Side-chain replacements in a nanobody designed against R-spondin-2

The nanobody covers a patch of R-spondin-2 where strands bearing exposed phenylalanines are bordered by loops rich in basic residues. All structures and effects on binding described here come from computation and are best read as plausible estimates, since none has been measured.

Target sequence: MQFRLFSFALIILNCMDYSHCQGNRWRRSKRASYVSNPICKGCLSCSKDNGCSRCQQKLFFFLRREGMRQYGECLHSCPSGYYGHRAPDMNRCARCRIENCDSCFSKDFCTKCKVGFYLHRGRCFDECPDGFAPLEETMECVEGCEVGHWSEWGTCSRNNRTCGFKWGLETRTRQIVKKPVKDTILCPTIAESRRCKMTMRHCPGGKRTPKAKEKRNKKKKRKLIERAQEQHSVFLATDRANQ

Starting nanobody: QVQLVESGGGLVQAGGSLRLSCAASGNILSLYIMGWYRQTPGSQRELVATIAYYRGEPAGNTNYVDSVKGRFTISGDNAKNTVYLQMSSLKPEDTAVYYCNLEQYSFRTGKYYDYWGQGTQVTVSS

This is the structural model for those sequences.
């Protein structure tokens, strides 16, 4: 009686033709399909309908959603926007939820920020913290130039003199306390000048402004003599070294 | 290359305590997670506890599997690149080979590097 064989063949044909007979009822077919399916790579458990459900050691489970369907897969590294989360039941890709972060190492540590943000100690900032400067090449905050407190204002002077003028400039400076990690990082201003009123309008020695021109000419002459003497000394030193 | 050396395993009676240590040596980068896993024959390794570091400082929360919370404590020594697992109120179910793991990230290459110790046996007798 072929009635039973025909009914069995019809059931098999219906499963092959329609998704209702999916692998839940055909465990052997499910296993064969799972071995050949690329989405089952790295799985300990896989199905045609759901992809991976458990991953090999060291792989991360990632649940991919496409409309009303979802599939598991096992990855060596998580996709952009996710990080590898190690958990007691299995390792999985977890969404990176750090603000302004493109890539995470963990729930609490960003490794790459979105464009316009700079990485500092696992967080992303649009401006680097005090003492740090943005490095555009890496999108990171790096140690910047740190300066100390300003000195007191120096003596009011003009033309290297502390007398003979009504107005001069006074200058204050500050030290670099911490050098920047790169030479391309600019330091804040380390010298500042402002106008000041000189306390001595007339220099000791009684000379007036018209005669200061004569002093200036003597100073220039002395500088020319000093340079000539300095050049002569260098020449003599060089000649001896060549010997 | 990183090498991990576990120590402190052994035989202990139920209710007892052990302290496992894992010393990391070699090229340790600034950002890494160290953890303890355990494995019984015929099973996959299961995570027990993790701790993360950045430049020698903790970088996030410690994590534990539920079955060891309140009994096990993971900690580290910043200066020695060493992590410890203090195991208290031990149960026969804690019997396993315990493995140290280090996963580190290179900001220079953008790659992750994963290292395992050889394991240390913990046996808890009833």
């Amino acid at each position: 009686m072929q009635f039973r064989l025909f009914s069995f063949a019809l059931i098999i044909l219906n499963c092959m033709d329609y998704s209702h007979c999916q692998g839940n009822r055909w465990r052997r077919s499910k296993r064969a399909s799972y071995v050949s399916n690329p989405i089952c790579k790295g799985c300990l458990s896989c199905s045609k309908d759901n992809g991976c459900s458990r991953c090999q050691q060291k792989l991360f489970f990632f649940l991919r959603r496409e409309g009303m369907r979802q599939y598991g897969e096992c990855l060596h590294s998580c996709p952009s926007g996710y990080y590898g989360h190690r958990a007691p039941d299995m390792n999985r890709c977890a969404r990176c939820r750090i603000e302004n972060c493109d890539s995470c190492f963990s729930k609490d540590f960003c490794t790459k920020c979105k464009v316009g943000f700079y990485l500092h100690r696992g967080r992303c900032f649009d401006e680097c913290p005090d003492g740090f400067a943005p490095l555009e090449e890496t999108m990171e905050c790096v140690e910047g130039c740190e300066v100390g407190h300003w000195s007191e204002w120096g003596t009011c002077s003009r033309n290297n003199r502390t007398c003979g003028f009504k107005w001069g400039l006074e200058t204050r400076t500050r030290q670099i306390v911490k050098k920047p990690v790169k030479d391309t990082i600019l330091c804040p201003t380390i010298a500042e000048s402002r106008r000041c009123k000189m306390t001595m309008r007339h220099c000791p020695g009684g000379k007036r402004t018209p005669k200061a021109k004569e002093k200036r000419n003597k100073k220039k002459k002395r500088k020319l003599i000093e340079r000539a003497q300095e050049q002569h000394s260098v020449f003599l030193a060089t000649d001896r070294a060549n010997q | 290359q990183v090498q991990l050396v576990e120590s402190g395993g052994g035989l202990v009676q139920a209710g007892g305590s052990l302290r496992l240590s894992c010393a990391a040596s070699g090229n340790i980068l600034s950002l890494y997670i160290m953890g303890w896993y355990r494995q019984t024959p015929g099973s996959q390794r299961e995570l027990v506890a993790t701790i993360a570091y950045y430049r020698g400082e903790p970088a996030g929360n410690t994590n534990y599997v539920d079955s060891v919370k309140g009994r096990f404590t993971i900690s580290g020594d910043n200066a020695k690149n060493t992590v410890y697992l203090q195991m208290s109120s031990l149960k026969p179910e804690d019997t396993a080979v315990y493995y140290c793991n280090l996963e580190q990230y290179s900001f220079r290459t953008g790659k992750y590097y994963d290292y395992w110790g050889q394991g240390t046996q913990v046996t808890v007798s009833s």

Residues are numbered sequentially along each chain, not by an antibody scheme. Target F105, F109, T111 and L119 lie in strands, and R86, P88 and R121 in loops. Each variant is built on the running best, initially the starting nanobody, and compared with it.

The first variant, F107L, replaces a CDR3 ring that rests against target T111 and L119. It is predicted to yield a looser binder. No reliable pose emerges, so the reason is uncertain, but leucine may be too small to stand in for the flat ring.

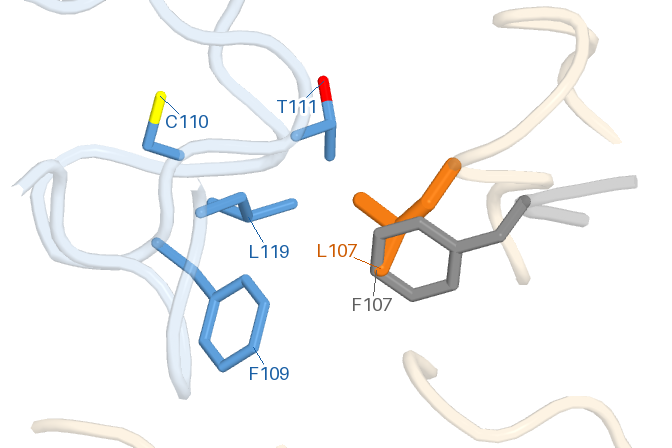
F107L overlaid on the earlier pose near target T111 and L119, with the old side chain gray, the new one orange and target residues blue. In every panel, a dashed line is a polar contact in that particular model; the text follows the consensus of the predictions, so the two can differ.

F107E puts a carboxylate in place of the same ring beside target T111 and L119. Once it is made, the modelled interaction is undermined and the pose becomes uncertain. A charge is probably a poor match for this largely nonpolar spot.

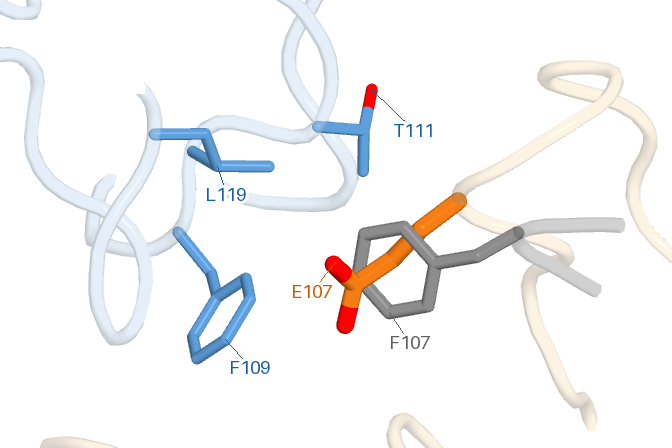
F107E overlaid on the earlier pose near target F109, T111 and L119.

Y105T shortens the binder's CDR3 tyrosine that lies against target F105 and T111. With it included, the binder is expected to underperform the running best. The complex cannot be placed with confidence, and threonine presumably lacks the reach to cover both residues.

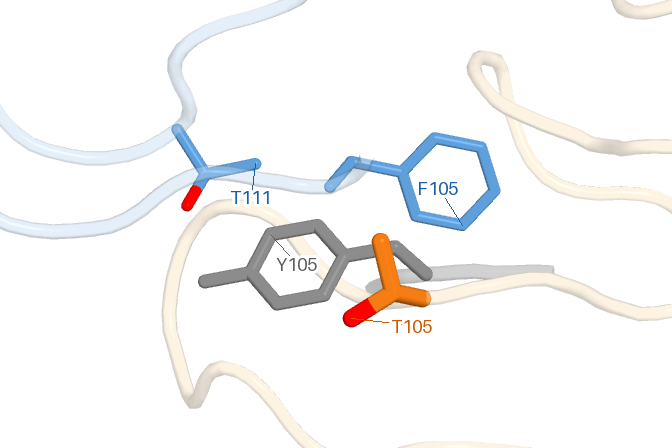
Y105T overlaid on the earlier pose near target F105 and T111.

I33W and Y54N come together. In the binder, I33 of CDR1 touches target F105, and Y54 of CDR2 lies against target F109 and R121. In silico, the pair should lower affinity. No dependable pose results, and possible crowding by tryptophan cannot be separated from loss of the tyrosine ring.

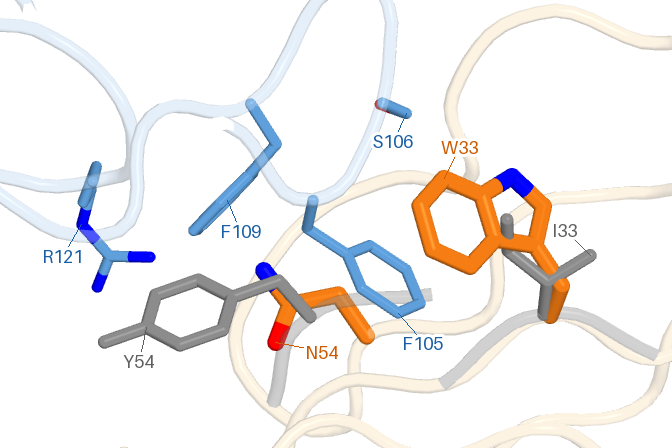
I33W and Y54N overlaid on the earlier pose near target F105, F109 and R121.

D114Q neutralizes a CDR3 aspartate that forms a salt bridge with target R86. For this binder, it is predicted to help binding, and it is carried forward. Q114 has no persistent target contact in this variant, so the contacts do not explain the gain. With binder E103 also paired to R86, a second acid may be unnecessary.

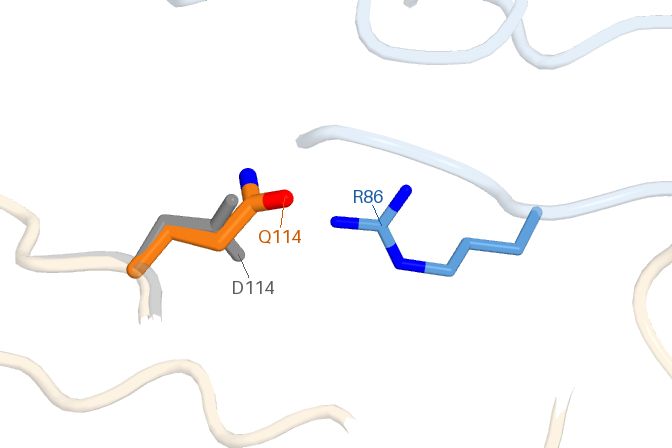
D114Q near target R86, with the old binder overlaid on the new pose.

Y32S removes a CDR1 ring that only grazes target F105. Binding is expected to fall far below that of the running best, and no trustworthy pose is found. So marginal a contact hardly accounts for this; the tyrosine may instead support the loop between binder L31 and I33.

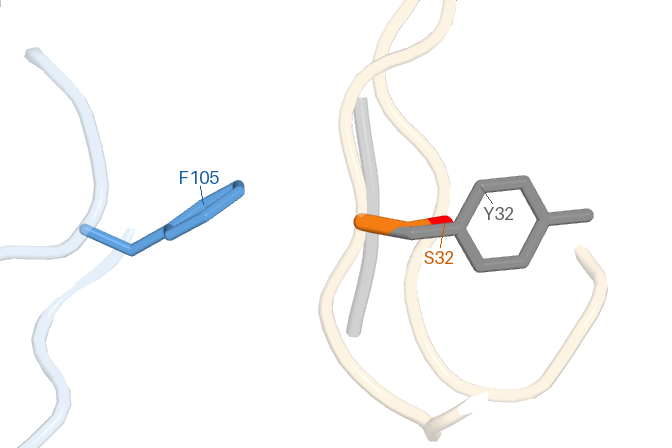
Y32S overlaid on the earlier pose near target F105.

E57W changes a CDR2 glutamate at the edge of the interface, in faint contact with target R121. It yields a looser binder in the prediction. The tryptophan does settle against R121, so added contact is no guarantee of improvement. Losing a negative charge near the arginine may cost more than the ring returns.

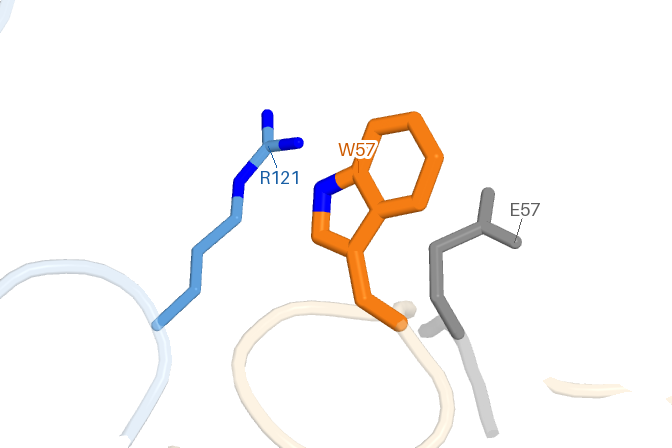
E57W beside target R121.

E103V replaces the CDR3 glutamate that is salt-bridged to target R86. The computed interaction stays about level with the running best, and the replacement is not kept. Valine leans against R86, suggesting that nonpolar contact with the arginine can substitute for charge pairing.

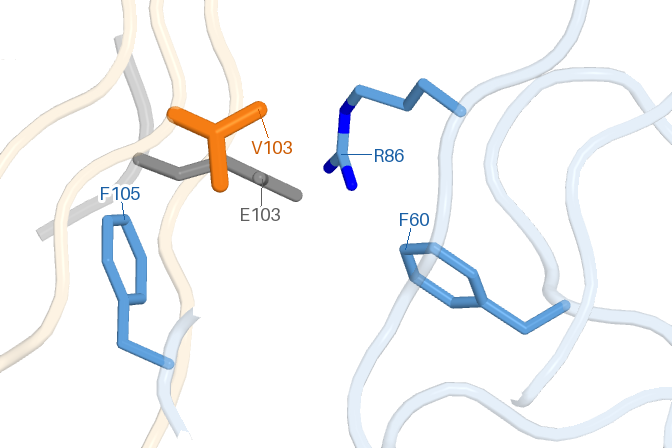
E103V with target F60, R86 and F105.

The next variant combines L31M with Y105T. Binder L31, in CDR1, sits against target F105 and F109, while binder Y105 meets target F105 and T111. The variant is predicted to underperform the running best by a wide margin, with no reliable pose. Y105T was already unfavorable in the starting nanobody, and methionine's own share is unknown.

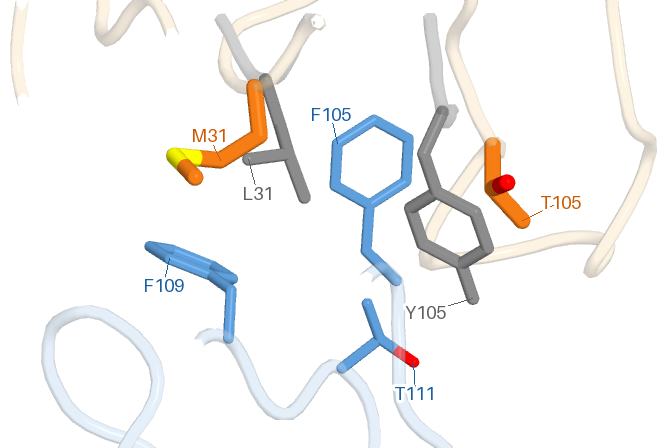
L31M and Y105T overlaid on the earlier pose near target F105, F109 and T111.

Y32I and F107S alter both the binder tyrosine that brushes target F105 and the binder phenylalanine on target T111 and L119. In silico, they should lower affinity sharply. The pose is again unresolved. Neither replacement is isolated, although the result agrees with the earlier losses on removing either ring.

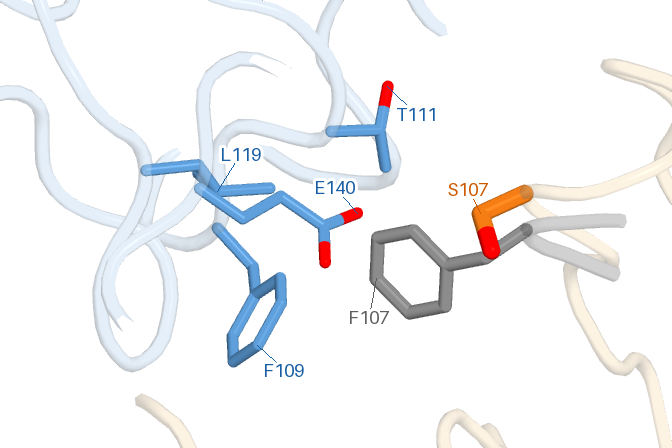
F107S, from the variant also carrying Y32I, overlaid on the earlier pose near target F109, T111 and L119.

L31S puts a small polar residue in place of the binder leucine that contacts target F105 and F109. It is predicted to hinder binding severely. No convincing pose remains, plausibly because serine offers the two rings little nonpolar surface.

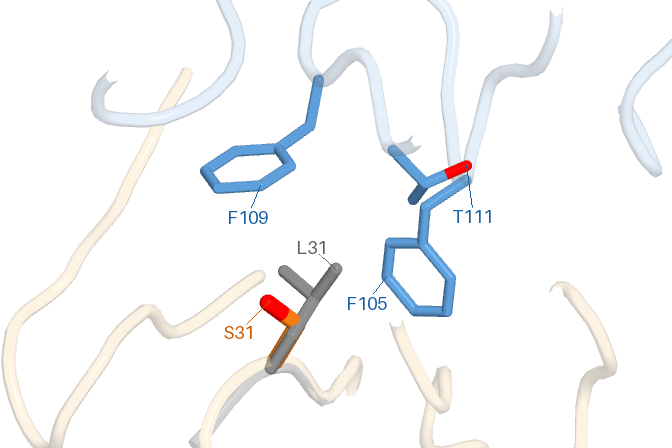
L31S overlaid on the earlier pose near target F105, F109 and T111.

E103Y returns to the binder glutamate paired with target R86. Binding is expected to increase relative to the running best, and Y103 is retained alongside Q114. The tyrosine lies against target F60, R86 and F105. Its ring probably succeeds by keeping contact with the arginine while reaching aromatic neighbors that valine does not.

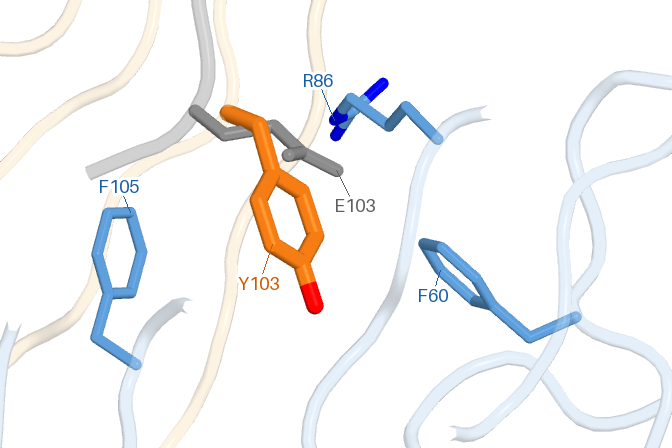
E103Y with target F60, R86 and F105.

Y103D exchanges that tyrosine, with its contacts to target F60, R86 and F105, for a short acid. The model gives a looser binder. Aspartate restores a salt bridge to R86, and binder framework residue Y37 comes to rest on the arginine, but these apparently do not repay the lost ring contacts.

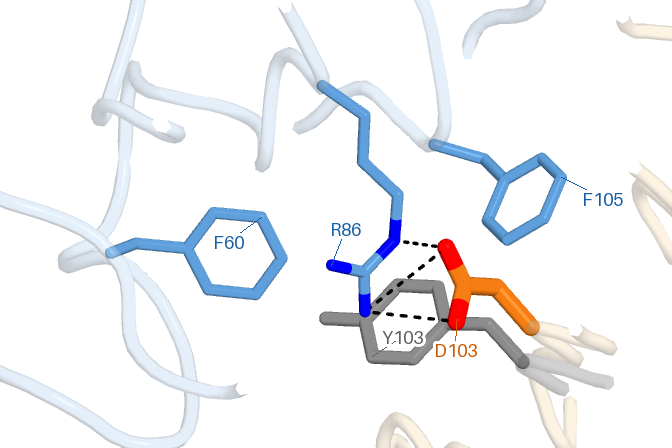
Y103D with target F60, R86 and F105.

Y112R replaces a CDR3 tyrosine that hydrogen-bonds to the backbone of target C104 and touches target F105. The predicted interaction is roughly preserved, and the running best stands. Arginine reproduces both contacts, presumably because it too is long and ends in hydrogen-bond donors.

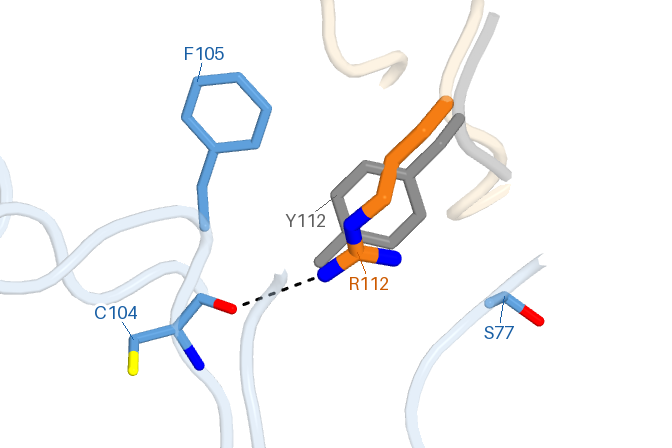
Y112R with target S77, C104 and F105.

A52L is then combined with Y112R. Binder A52, in CDR2, has no lasting target contact, and Y112 engages target C104 and F105 as before. This variant is predicted to outbind the running best, and both replacements are kept. L52 fits against target F105 and F109, while R112 holds the C104 hydrogen bond but no longer touches F105. Binder N61 gains a backbone hydrogen bond to target D108, whereas binder Q44 leaves target L44 and binder Y103 leaves target F60. Since Y112R alone is about neutral, leucine filling space beside the phenylalanines is the likelier cause, though A52L is not tested alone.

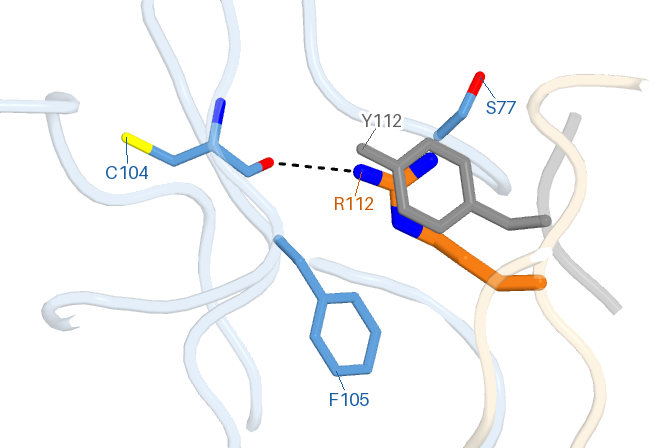
Y112R, from the variant also carrying A52L, with target S77, C104 and F105.

L31V shortens the binder leucine on target F105 and F109 while keeping it hydrophobic. In silico, it should lower affinity greatly, and no secure pose is obtained. Together with L31S, this suggests that leucine's length and shape matter as well as its nonpolar character.

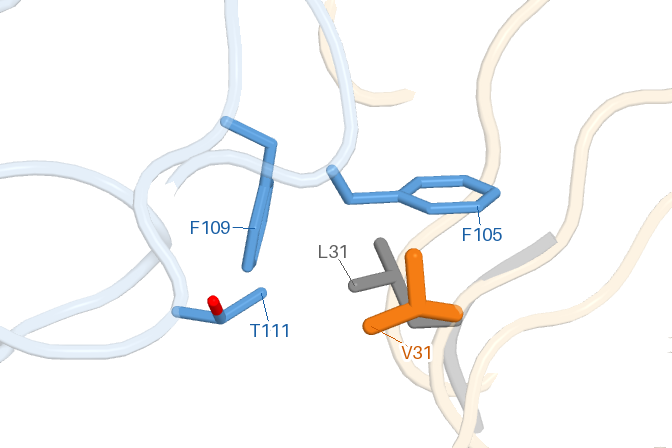
L31V overlaid on the earlier pose near target F105, F109 and T111.

Y105W enlarges the binder ring lying on target F105 and T111. It is predicted to hinder binding strongly, leaving the pose undetermined. As the smaller threonine is also unfavorable, the space may suit tyrosine closely, or its hydroxyl may matter.

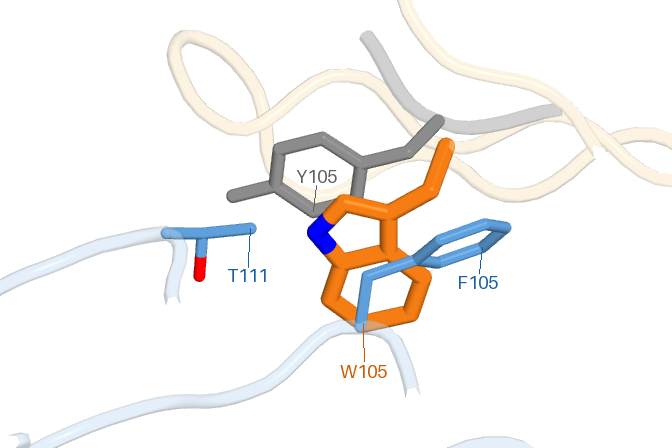
Y105W overlaid on the earlier pose near target F105 and T111.

The best design overall carries A52L, E103Y, Y112R and D114Q. Its modelled interface is confident, and it is predicted to bind far better than the starting nanobody.

Final nanobody: QVQLVESGGGLVQAGGSLRLSCAASGNILSLYIMGWYRQTPGSQRELVATILYYRGEPAGNTNYVDSVKGRFTISGDNAKNTVYLQMSSLKPEDTAVYYCNLYQYSFRTGKRYQYWGQGTQVTVSS

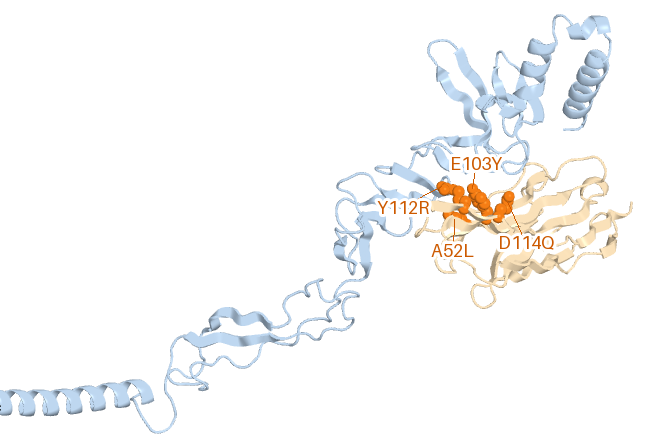
The final complex, with the target pale blue, the binder pale orange and side chains that differ from the start as orange spheres.

The predictions favor close nonpolar coverage of target F105 and F109. Binder L31 and L52 meet both rings, I33, Y103 and Y105 add to the cover of F105, and Y54 and A59 lie on F109. Leucine is preferred at binder position 31, tyrosine at 105, and phenylalanine at 107, beside target T111. Binder Y32 is worth keeping despite its slight contact, and either tyrosine or arginine at 112 can bond to the target C104 backbone.

Around target R86, the predictions favor neutral partners over acids. In the final model, binder Y103 and L47 rest against this arginine, while Y37, N101 and Q114 hydrogen-bond to it. They disfavor shrinking the binder residues at 31, 32, 105 or 107, placing tryptophan at 57 or 105, and giving up the ring at 103 for a salt bridge.